# An antibody Fv against an ArsR-family regulator

The target is an ArsR-family DNA-binding transcriptional regulator: MKNSDDFLDGDIAGAAALMTMLASEARLQILCRLLDGERSVGDLAQACAVSQSTMSQQLKKLKEAGLVDSRRAGQTIYYSVKGHEAAAVLETLHKLYCAREE

The starting antibody Fv has these heavy and light chains: VH: EVQLLESGGGLVQPGGSLRLSCAASGFLFEFHDMAWVRQAPGKGLEWVSLLKNDGNKQYYADSVKGRFTISRDNSKNTLFLQMNRLRVEDTAVYFCVRPSFFMPGAFSLWGRGTLVTVSS VL: DIQMTQSPSTLSASVGDRVTMTCRASQTVKNFLAWYQQKPGKAPKLLIYQASNLESGIPSRFSGSGSGTEFTLTISSLQPDDVATYYCQQDYKGLTFGLGTKVEIK

Predicted complex (target, then binder):
């Protein structure tokens, strides 16, 4: 009996769900941009070159997965990153795939 | 709200030292690189220093290398600039800046700046 | 080091005019170029990244173009709120700013 318990088994299902959500170019681009601050659906759709309806669908998936929060300001809905788990994975991916010298 | 607030500027004699602080709020500070940019009165912008998010790699402009030290405390969401052996030409407004996570060469967030005046 | 040359150094125009300013690099910076707006007494604000991409929250009258060594910032219809100094910045090799173009209203 050694494991300090279920520390490695504590939330394997949550970790797997996170990786499933991140296995999408669209959702990676959305989350990387939201690390800089909240964005409206319109801004994200324009930045990612997709329709607002397509972006809304992706944001809804991220919200249902607990990775983003939303707030309403008039007729505009803004999204922001929730928690730090996605950010930590994105940092690792950034170091591996996006590193630039100087 | 997402913001950067600099402090620690002031008047100092040539050869003196000053320590600037930048308090960050409203974003996940530990995942962002941070930098300092300065602007001498009536002049343009000059990049001063950059520090990687984990604090392990520092970069300096040649004009300040060996005199300035950039550091961060991720537990307090704070960036620092220790300025030693100050010269009159170091007189400037010093801006704390955050490079964009997705486009790190672009400075997407700027503080209001803090004035450093080096004069006799 | 890569020098960034901006022209003109000062530009006067009327409200509603199309305004164009240029930024020239001493060697190629590919598309690693950003534009900033700075109003008197304020911090700079990012307008354009990667030569042509509009930052979130920036009015669509601003646009950027160019690659390699020559870049242009355009304001399609100048507004009073656009009175400012505009800086270009490269990050292809090192990090350098241009000296700025000051935009004024006649």
């Amino acid at each position: 009996m050694k494991n300090s318990d279920d520390f490695l088994d504590g939330d394997i299902a949550g970790a797997a769900a996170l990786m499933t959500m991140l296995a999408s170019e669209a959702r990676l681009q959305i989350l990387c941009r939201l690390l800089d601050g909240e964005r409206s659906v319109g801004d994200l759709a324009q930045a990612c070159a997709v329709s607002q309806s397509t972006m809304s669908q992706q944001l809804k998936k991220l919200k249902e997965a607990g990775l983003v929060d939303s707030r309403r300001a008039g007729q505009t809905i803004y999204y922001s990153v929730k928690g730090h788990e996605a950010a930590a994975v994105l940092e690792t991916l950034h170091k591996l795939y996006c590193a630039r010298e100087e | 709200e997402v913001q950067l607030l600099e402090s620690g500027g002031g008047l100092v004699q040539p050869g003196g030292s000053l320590r600037l602080s930048c308090a960050a709020s409203g974003f996940l500070f530990e995942f962002h690189d941070m930098a300092w940019v300065r602007q001498a009165p009536g002049k343009g912008l000059e990049w001063v220093s950059l520090l990687k998010n984990d604090g392990n790699k520092q970069y300096y402009a040649d004009s300040v290398k060996g005199r300035f030290t950039i550091s961060r405390d991720n537990s307090k969401n704070t960036l620092f600039l220790q300025m030693n052996r100050l010269r009159v030409e170091d007189t400037a407004v010093y801006f704390c800046v955050r490079p964009s996570f997705f486009m790190p060469g672009a400075f997407s967030l700027w503080g209001r700046g803090t004035l450093v005046t080096v004069s006799s | 080091d890569i020098q960034m040359t901006q022209s003109p150094s000062t530009l006067s125009a009327s409200v509603g005019d199309r305004v164009t300013m240029t930024c020239r690099a001493s060697q190629t910076v590919k598309n690693f170029l950003a534009w900033y707006q700075q109003k008197p007494g304020k911090a700079p604000k990012l307008l354009i990244y990667q030569a042509s991409n509009l930052e979130s929250g920036i009015p669509s009258r601003f646009s950027g173009s160019g690659s390699g060594t020559e870049f242009t910032l355009t304001i399609s219809s100048l507004q009073p709120d656009d009175v400012a100094t505009y800086y270009c910045q490269q990050d292809y090799k090192g990090l350098t700013f241009g000296l700025g173009t000051k935009v004024e209203i006649k």

The site takes in one target helix bearing Cys32, Arg33, Leu35 and Asp36, and another bearing Ala87, Glu91 and His94. Loops contribute His84 and the stretch around Arg100. Residues are numbered sequentially along each chain, without an antibody numbering scheme.

All structures here are computed, and every verdict on binding is a prediction from a modeled interface rather than a measurement. Each trial is compared with the reference, the best design up to that point.

## Target Asp36 and Glu91

Q: How does a first trial with heavy p.Asn53Glu and p.Ser100Leu fare?

A: It ranks far worse. In the reference, heavy Asn53 hydrogen-bonds to target Glu91, and heavy Ser100 to target Asp36. The variant cannot be placed reliably, so its contacts are unknown. Glutamate may repel Glu91, and leucine has no hydroxyl for Asp36, but the two effects cannot be separated.

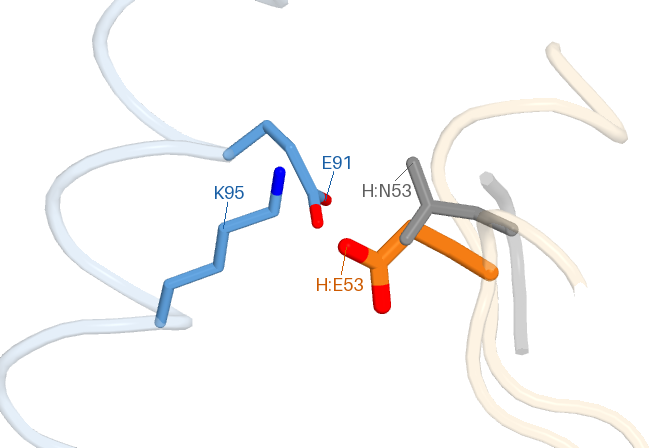
Heavy p.Asn53Glu beside target Glu91 and Lys95, with the old side chain gray, the new one orange and target residues blue. Each close-up shows one of several predicted models, with close polar atoms joined by dashes; some don't hold up in repeat predictions, and the text doesn't count them.

Q: What about heavy p.Ser100Trp alone?

A: This too ranks far worse, with no dependable binding geometry. Both replacements tried here are bulky and lack serine's hydroxyl, which suggests that target Asp36 needs a small polar partner at this position.

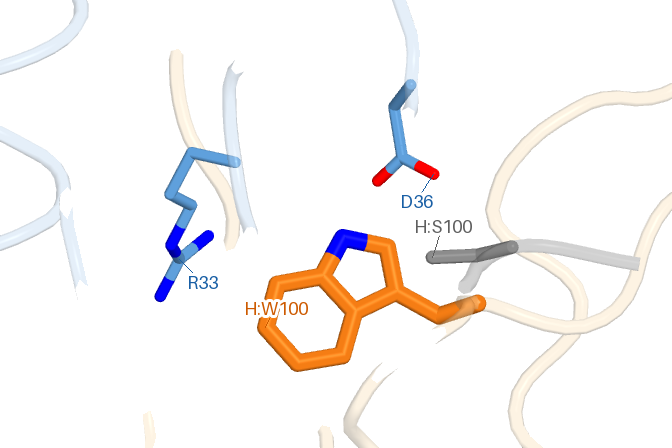
Heavy p.Ser100Trp near target Arg33 and Asp36.

## Around target Arg100, His84 and Arg33

Q: What follows from combining light p.Phe32Gln, p.Asp91Gln and p.Tyr92Trp?

A: Predicted binding weakens greatly. All the original residues engage target Arg100: light Phe32 lies against it, Asp91 forms a salt bridge, and the backbones of Asp91 and Tyr92 hydrogen-bond to it. The variant's placement is uncertain. Losing an aromatic face and a negative charge together is a plausible cause.

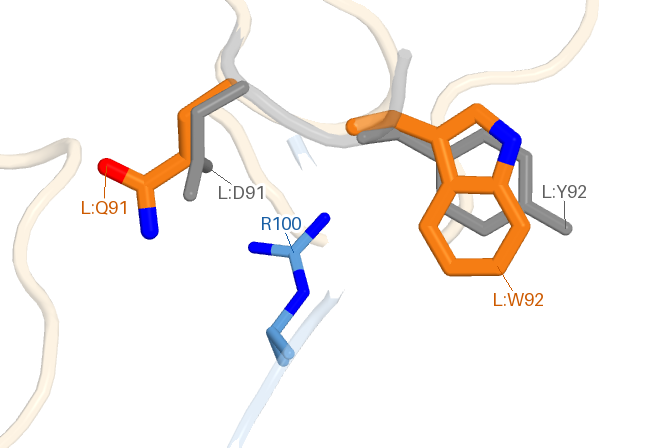
Light p.Tyr92Trp and p.Asp91Gln near target Arg100, with the variant laid onto the earlier design's pose.

Q: Where does heavy p.Phe31Trp leave the design?

A: Far below the reference in rank. Heavy Phe31 rests on target His84, Ala87, Ala88 and Glu91, where the small alanines let a ring approach the helix closely. Tryptophan's fused rings may be too wide, though no trustworthy complex emerges to show it.

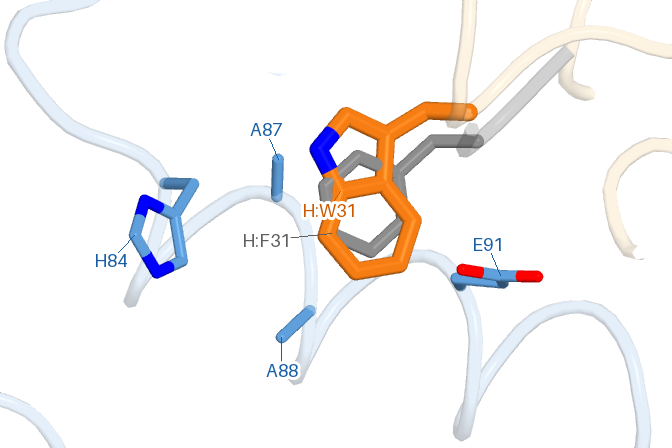
Heavy p.Phe31Trp with target His84, Ala87, Ala88 and Glu91.

Q: And heavy p.Phe102Tyr?

A: It ranks better and becomes the reference. Phenylalanine sits against target Cys32, Arg33 and Asp36, while tyrosine keeps only the Arg33 and Asp36 contacts. A hydroxyl may suit these charged surroundings, but it makes no new hydrogen bond here, so the contacts leave the gain unexplained.

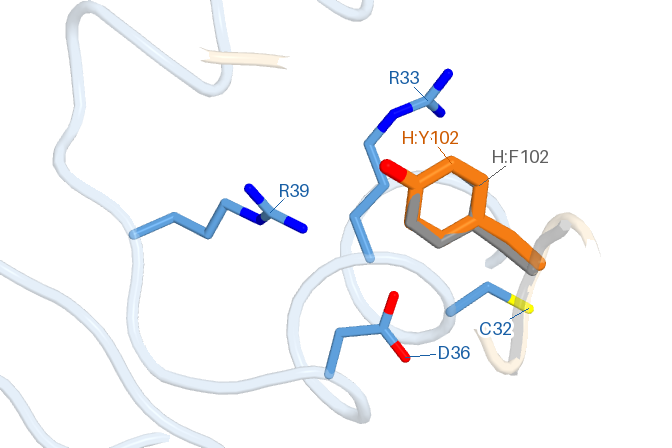
Heavy p.Phe102Tyr among target Cys32, Arg33, Asp36 and Arg39.

Q: How do heavy p.Gly26Glu, p.Arg98Ile and p.Ser108Ala perform together?

A: They are predicted to weaken binding sharply, and the complex is too uncertain to read. In the reference, heavy Gly26 only grazes target Gly37, as heavy Ser108 does Asp36. Heavy Arg98, however, forms a salt bridge with Asp36 and hydrogen-bonds to its backbone. Isoleucine's side chain can do neither, making it the likeliest cause, although it is not tested alone.

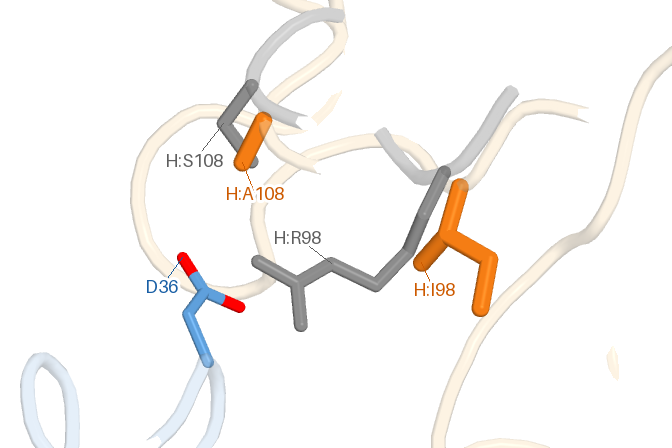
Heavy p.Arg98Ile and p.Ser108Ala beside target Asp36.

Q: What does light p.Asp91Trp do?

A: The design ranks worse. Tryptophan leans on target Arg100, but aspartate's salt bridge and backbone hydrogen bond are gone, and light Phe32 loses its own contact with that arginine. A large ring appears to be only a partial replacement for the charge pair.

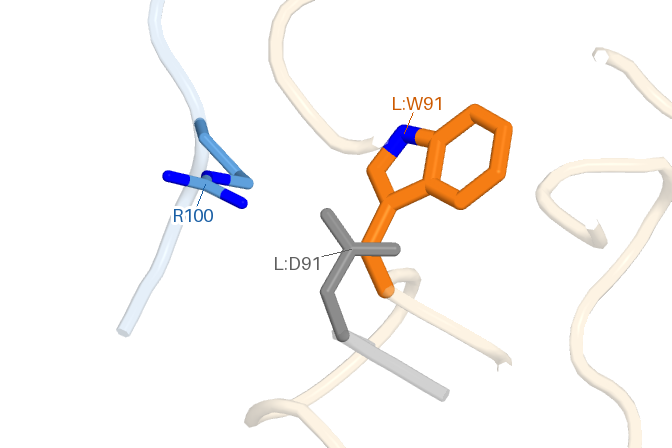
Light p.Asp91Trp next to target Arg100.

## Heavy CDR-H1 and the target's His84 patch

Q: What comes of heavy p.Leu28Met?

A: The ranking is essentially unchanged, and the reference stays. Leucine contacts target His84, while the longer methionine also reaches Val81 and Ala87. Light Tyr49 also regains a hydrogen bond to target Arg33 that the starting design has. Additional contacts do not necessarily improve a prediction.

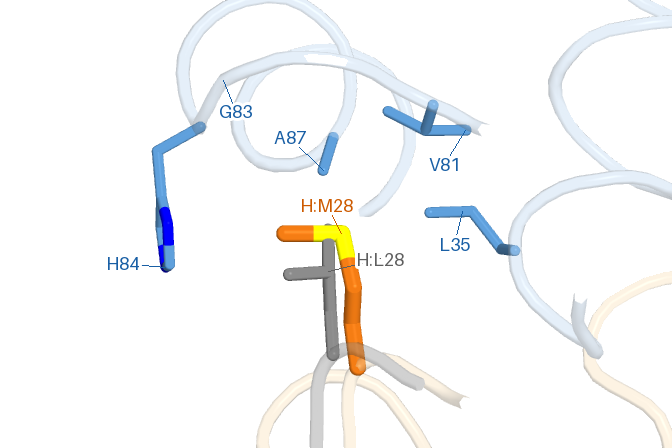
Heavy p.Leu28Met near target Leu35, Val81, Gly83, His84 and Ala87.

Q: Now take heavy p.Leu28Glu and p.Gly105Pro with light p.Leu95Phe. What happens?

A: The variant ranks far worse and finds no reliable placement. Of the original residues, only heavy Leu28 has steady contact with the target, at His84. Glutamate may sit poorly by this largely nonpolar patch. Equally, proline could distort CDR-H3, or phenylalanine could crowd the neighboring loops.

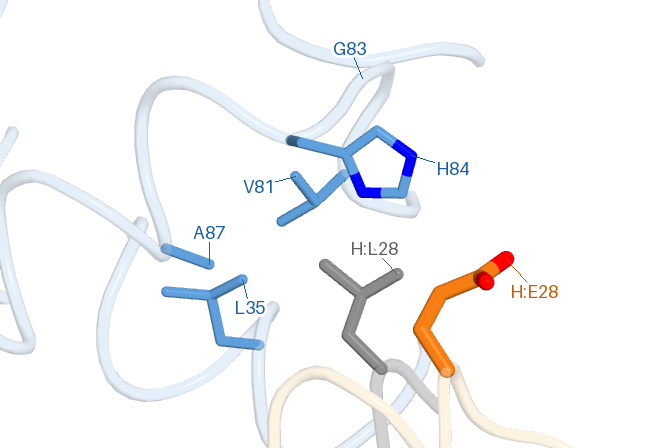
Heavy p.Leu28Glu near target Leu35, Val81, Gly83, His84 and Ala87.

Q: What is the result of pairing heavy p.Phe31Tyr with light p.Gly94Leu?

A: The pair is predicted to strengthen binding, and both substitutions enter the reference. Tyrosine keeps phenylalanine's contacts with target His84, Ala87, Ala88 and Glu91 and adds a hydrogen bond to His84, while heavy Leu28 loses its hold there. Light Leu94 brushes target Glu102, where glycine has no steady contact. The hydrogen bond, from a ring narrower than tryptophan's, is an attractive explanation, but leucine may contribute.

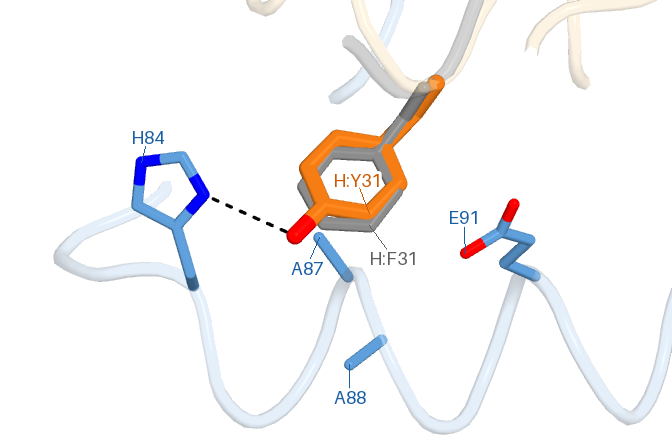
Heavy p.Phe31Tyr with target His84, Ala87, Ala88 and Glu91.

## The light chain and CDR-H3

Q: How does a trial of heavy p.Pro104Val and p.Ser108Asp with light p.Phe32Trp turn out?

A: It ranks better, and all three are carried forward. Heavy position 104 trades proline's contact with target His94 for valine's with Cys98. Light Trp32 lies against target Arg100 as phenylalanine does, but offers a broader ring. Heavy Asp108 brings a like charge near target Asp36, ordinarily a cost.

Elsewhere, heavy Asp33 gains a salt bridge to target Arg100, and heavy Tyr102 now hydrogen-bonds to target Gln29 and Arg33. The benefit may come from this wider adjustment and cannot be assigned to any one substitution.

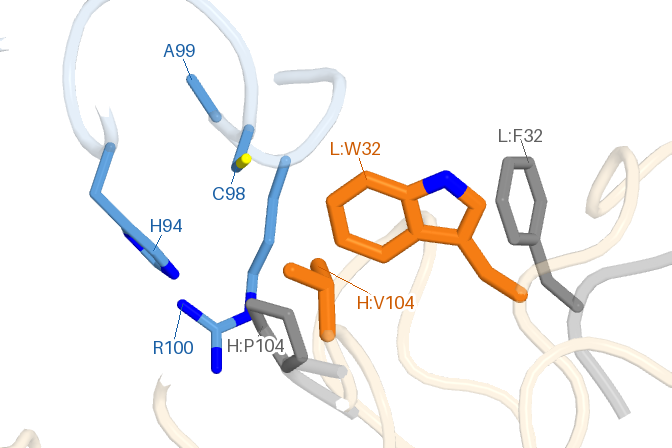
Light p.Phe32Trp and heavy p.Pro104Val with target His94, Cys98, Ala99 and Arg100.

Q: What about light p.Tyr49Phe, in the framework?

A: It ranks about level with the reference and is not kept. Light Tyr49 by now only skims target Arg33, and phenylalanine makes no lasting contact. The hydroxyl seems dispensable in this design.

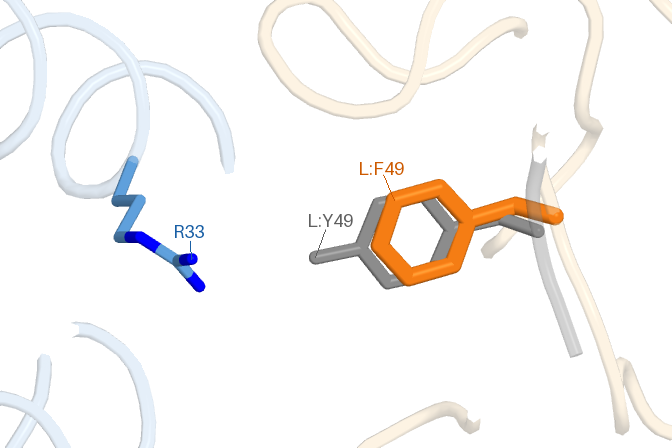
Light p.Tyr49Phe near target Arg33.

Q: What do heavy p.Leu28Val and p.Asn53Lys do alongside light p.Trp32Val?

A: Together they rank far worse. Heavy Lys53 replaces asparagine's hydrogen bond to target Glu91 with a salt bridge, but heavy Tyr31 loses its Glu91 contact and its hydrogen bond to His84. Light Val32 only grazes target Ala99 and Arg100, where tryptophan sits firmly on the arginine, and heavy Asp33 loses its salt bridge. Heavy Val28 retains just a faint touch on target Leu35 from leucine's loose contacts. The scattered losses apparently outweigh the new charge pair.

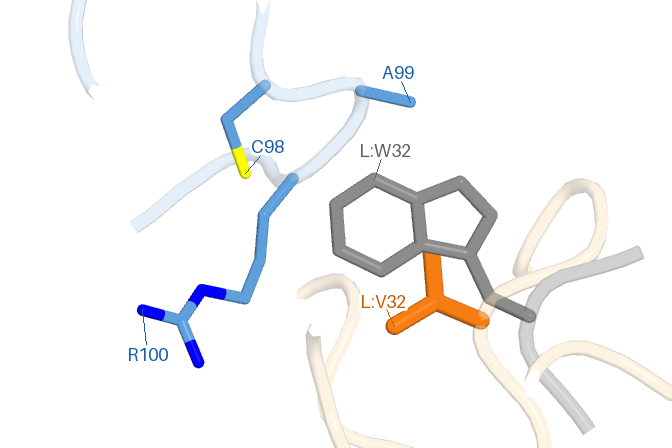
Light p.Trp32Val beside target Cys98, Ala99 and Arg100.

Q: How does light p.Asp91Leu compare?

A: It is predicted to weaken binding greatly. Aspartate's close contact and salt bridge with target Arg100 give way to a backbone hydrogen bond. Heavy Asp33 also loses its bridge, and light Tyr92 its backbone bond to target Glu101. Heavy Lys52 no longer sits near the like charge of Arg100, but that does not compensate. Since leucine resembles aspartate in size, the carboxylate probably helps hold this target loop in place.

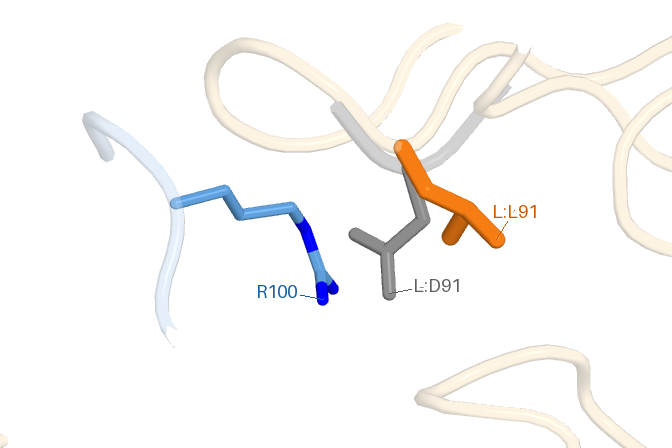
Light p.Asp91Leu next to target Arg100.

Q: And heavy p.Tyr102His with light p.Asp91Gly and p.Tyr92Phe?

A: This combination ranks worse. Histidine stays against target Cys32 and Arg33 and hydrogen-bonds to Asp36, but lacks tyrosine's hydrogen bonds to Gln29 and Arg33. Light Gly91 scarcely reaches target Arg100 and cannot form the salt bridge. Light Phe92 preserves both the packing and the backbone bond with target Glu101, so the other substitutions are the likelier causes.

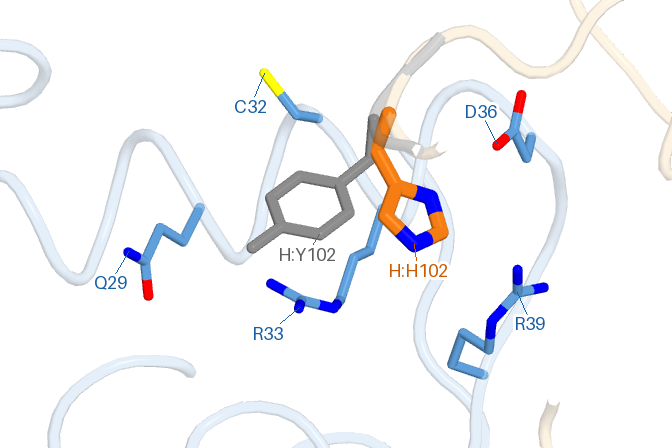
Heavy p.Tyr102His among target Gln29, Cys32, Arg33, Asp36 and Arg39.

## What the target wants

The best design overall carries heavy p.Phe31Tyr, p.Phe102Tyr, p.Pro104Val and p.Ser108Asp, with light p.Phe32Trp and p.Gly94Leu. It ranks far better than the start, and its interface is predicted with confidence.

Its sequences are: VH: EVQLLESGGGLVQPGGSLRLSCAASGFLFEYHDMAWVRQAPGKGLEWVSLLKNDGNKQYYADSVKGRFTISRDNSKNTLFLQMNRLRVEDTAVYFCVRPSFYMVGAFDLWGRGTLVTVSS VL: DIQMTQSPSTLSASVGDRVTMTCRASQTVKNWLAWYQQKPGKAPKLLIYQASNLESGIPSRFSGSGSGTEFTLTISSLQPDDVATYYCQQDYKLLTFGLGTKVEIK

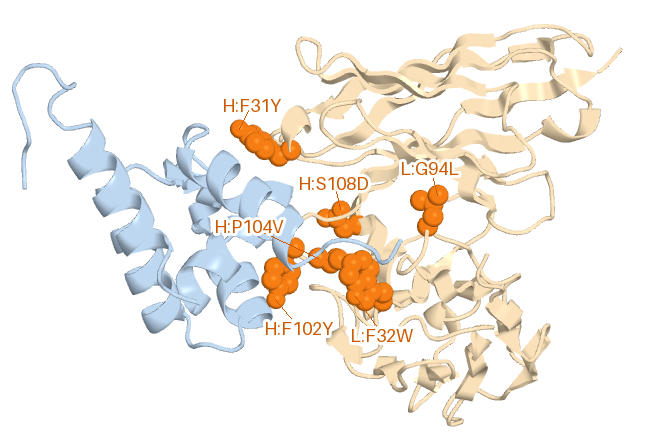
The whole final complex, with the target pale blue, the binder pale orange and side chains that differ from the start as orange spheres.

The predictions favor surrounding target Asp36 with polar partners: a positive heavy Arg98, a small heavy Ser100, and heavy His32. Heavy Phe101, never varied, supplies a nonpolar ring between the helices, against target Cys32, Leu35, Leu90, Glu91 and His94. Tyrosine is favored at heavy 102, facing target Gln29 and Arg33, and at heavy 31, facing His84. Neutral heavy Asn53 suits target Glu91, though its alternatives are tested only in combinations.

For target Arg100, the predictions favor acids at light 91 and heavy 33, with an aromatic ring at light 32. Heavy 28 tolerates methionine, and light 49 phenylalanine. The clearest things to avoid are bulk at heavy 100, tryptophan at heavy 31 and loss of the charge at light 91, where every replacement tried belongs to a design that ranks worse.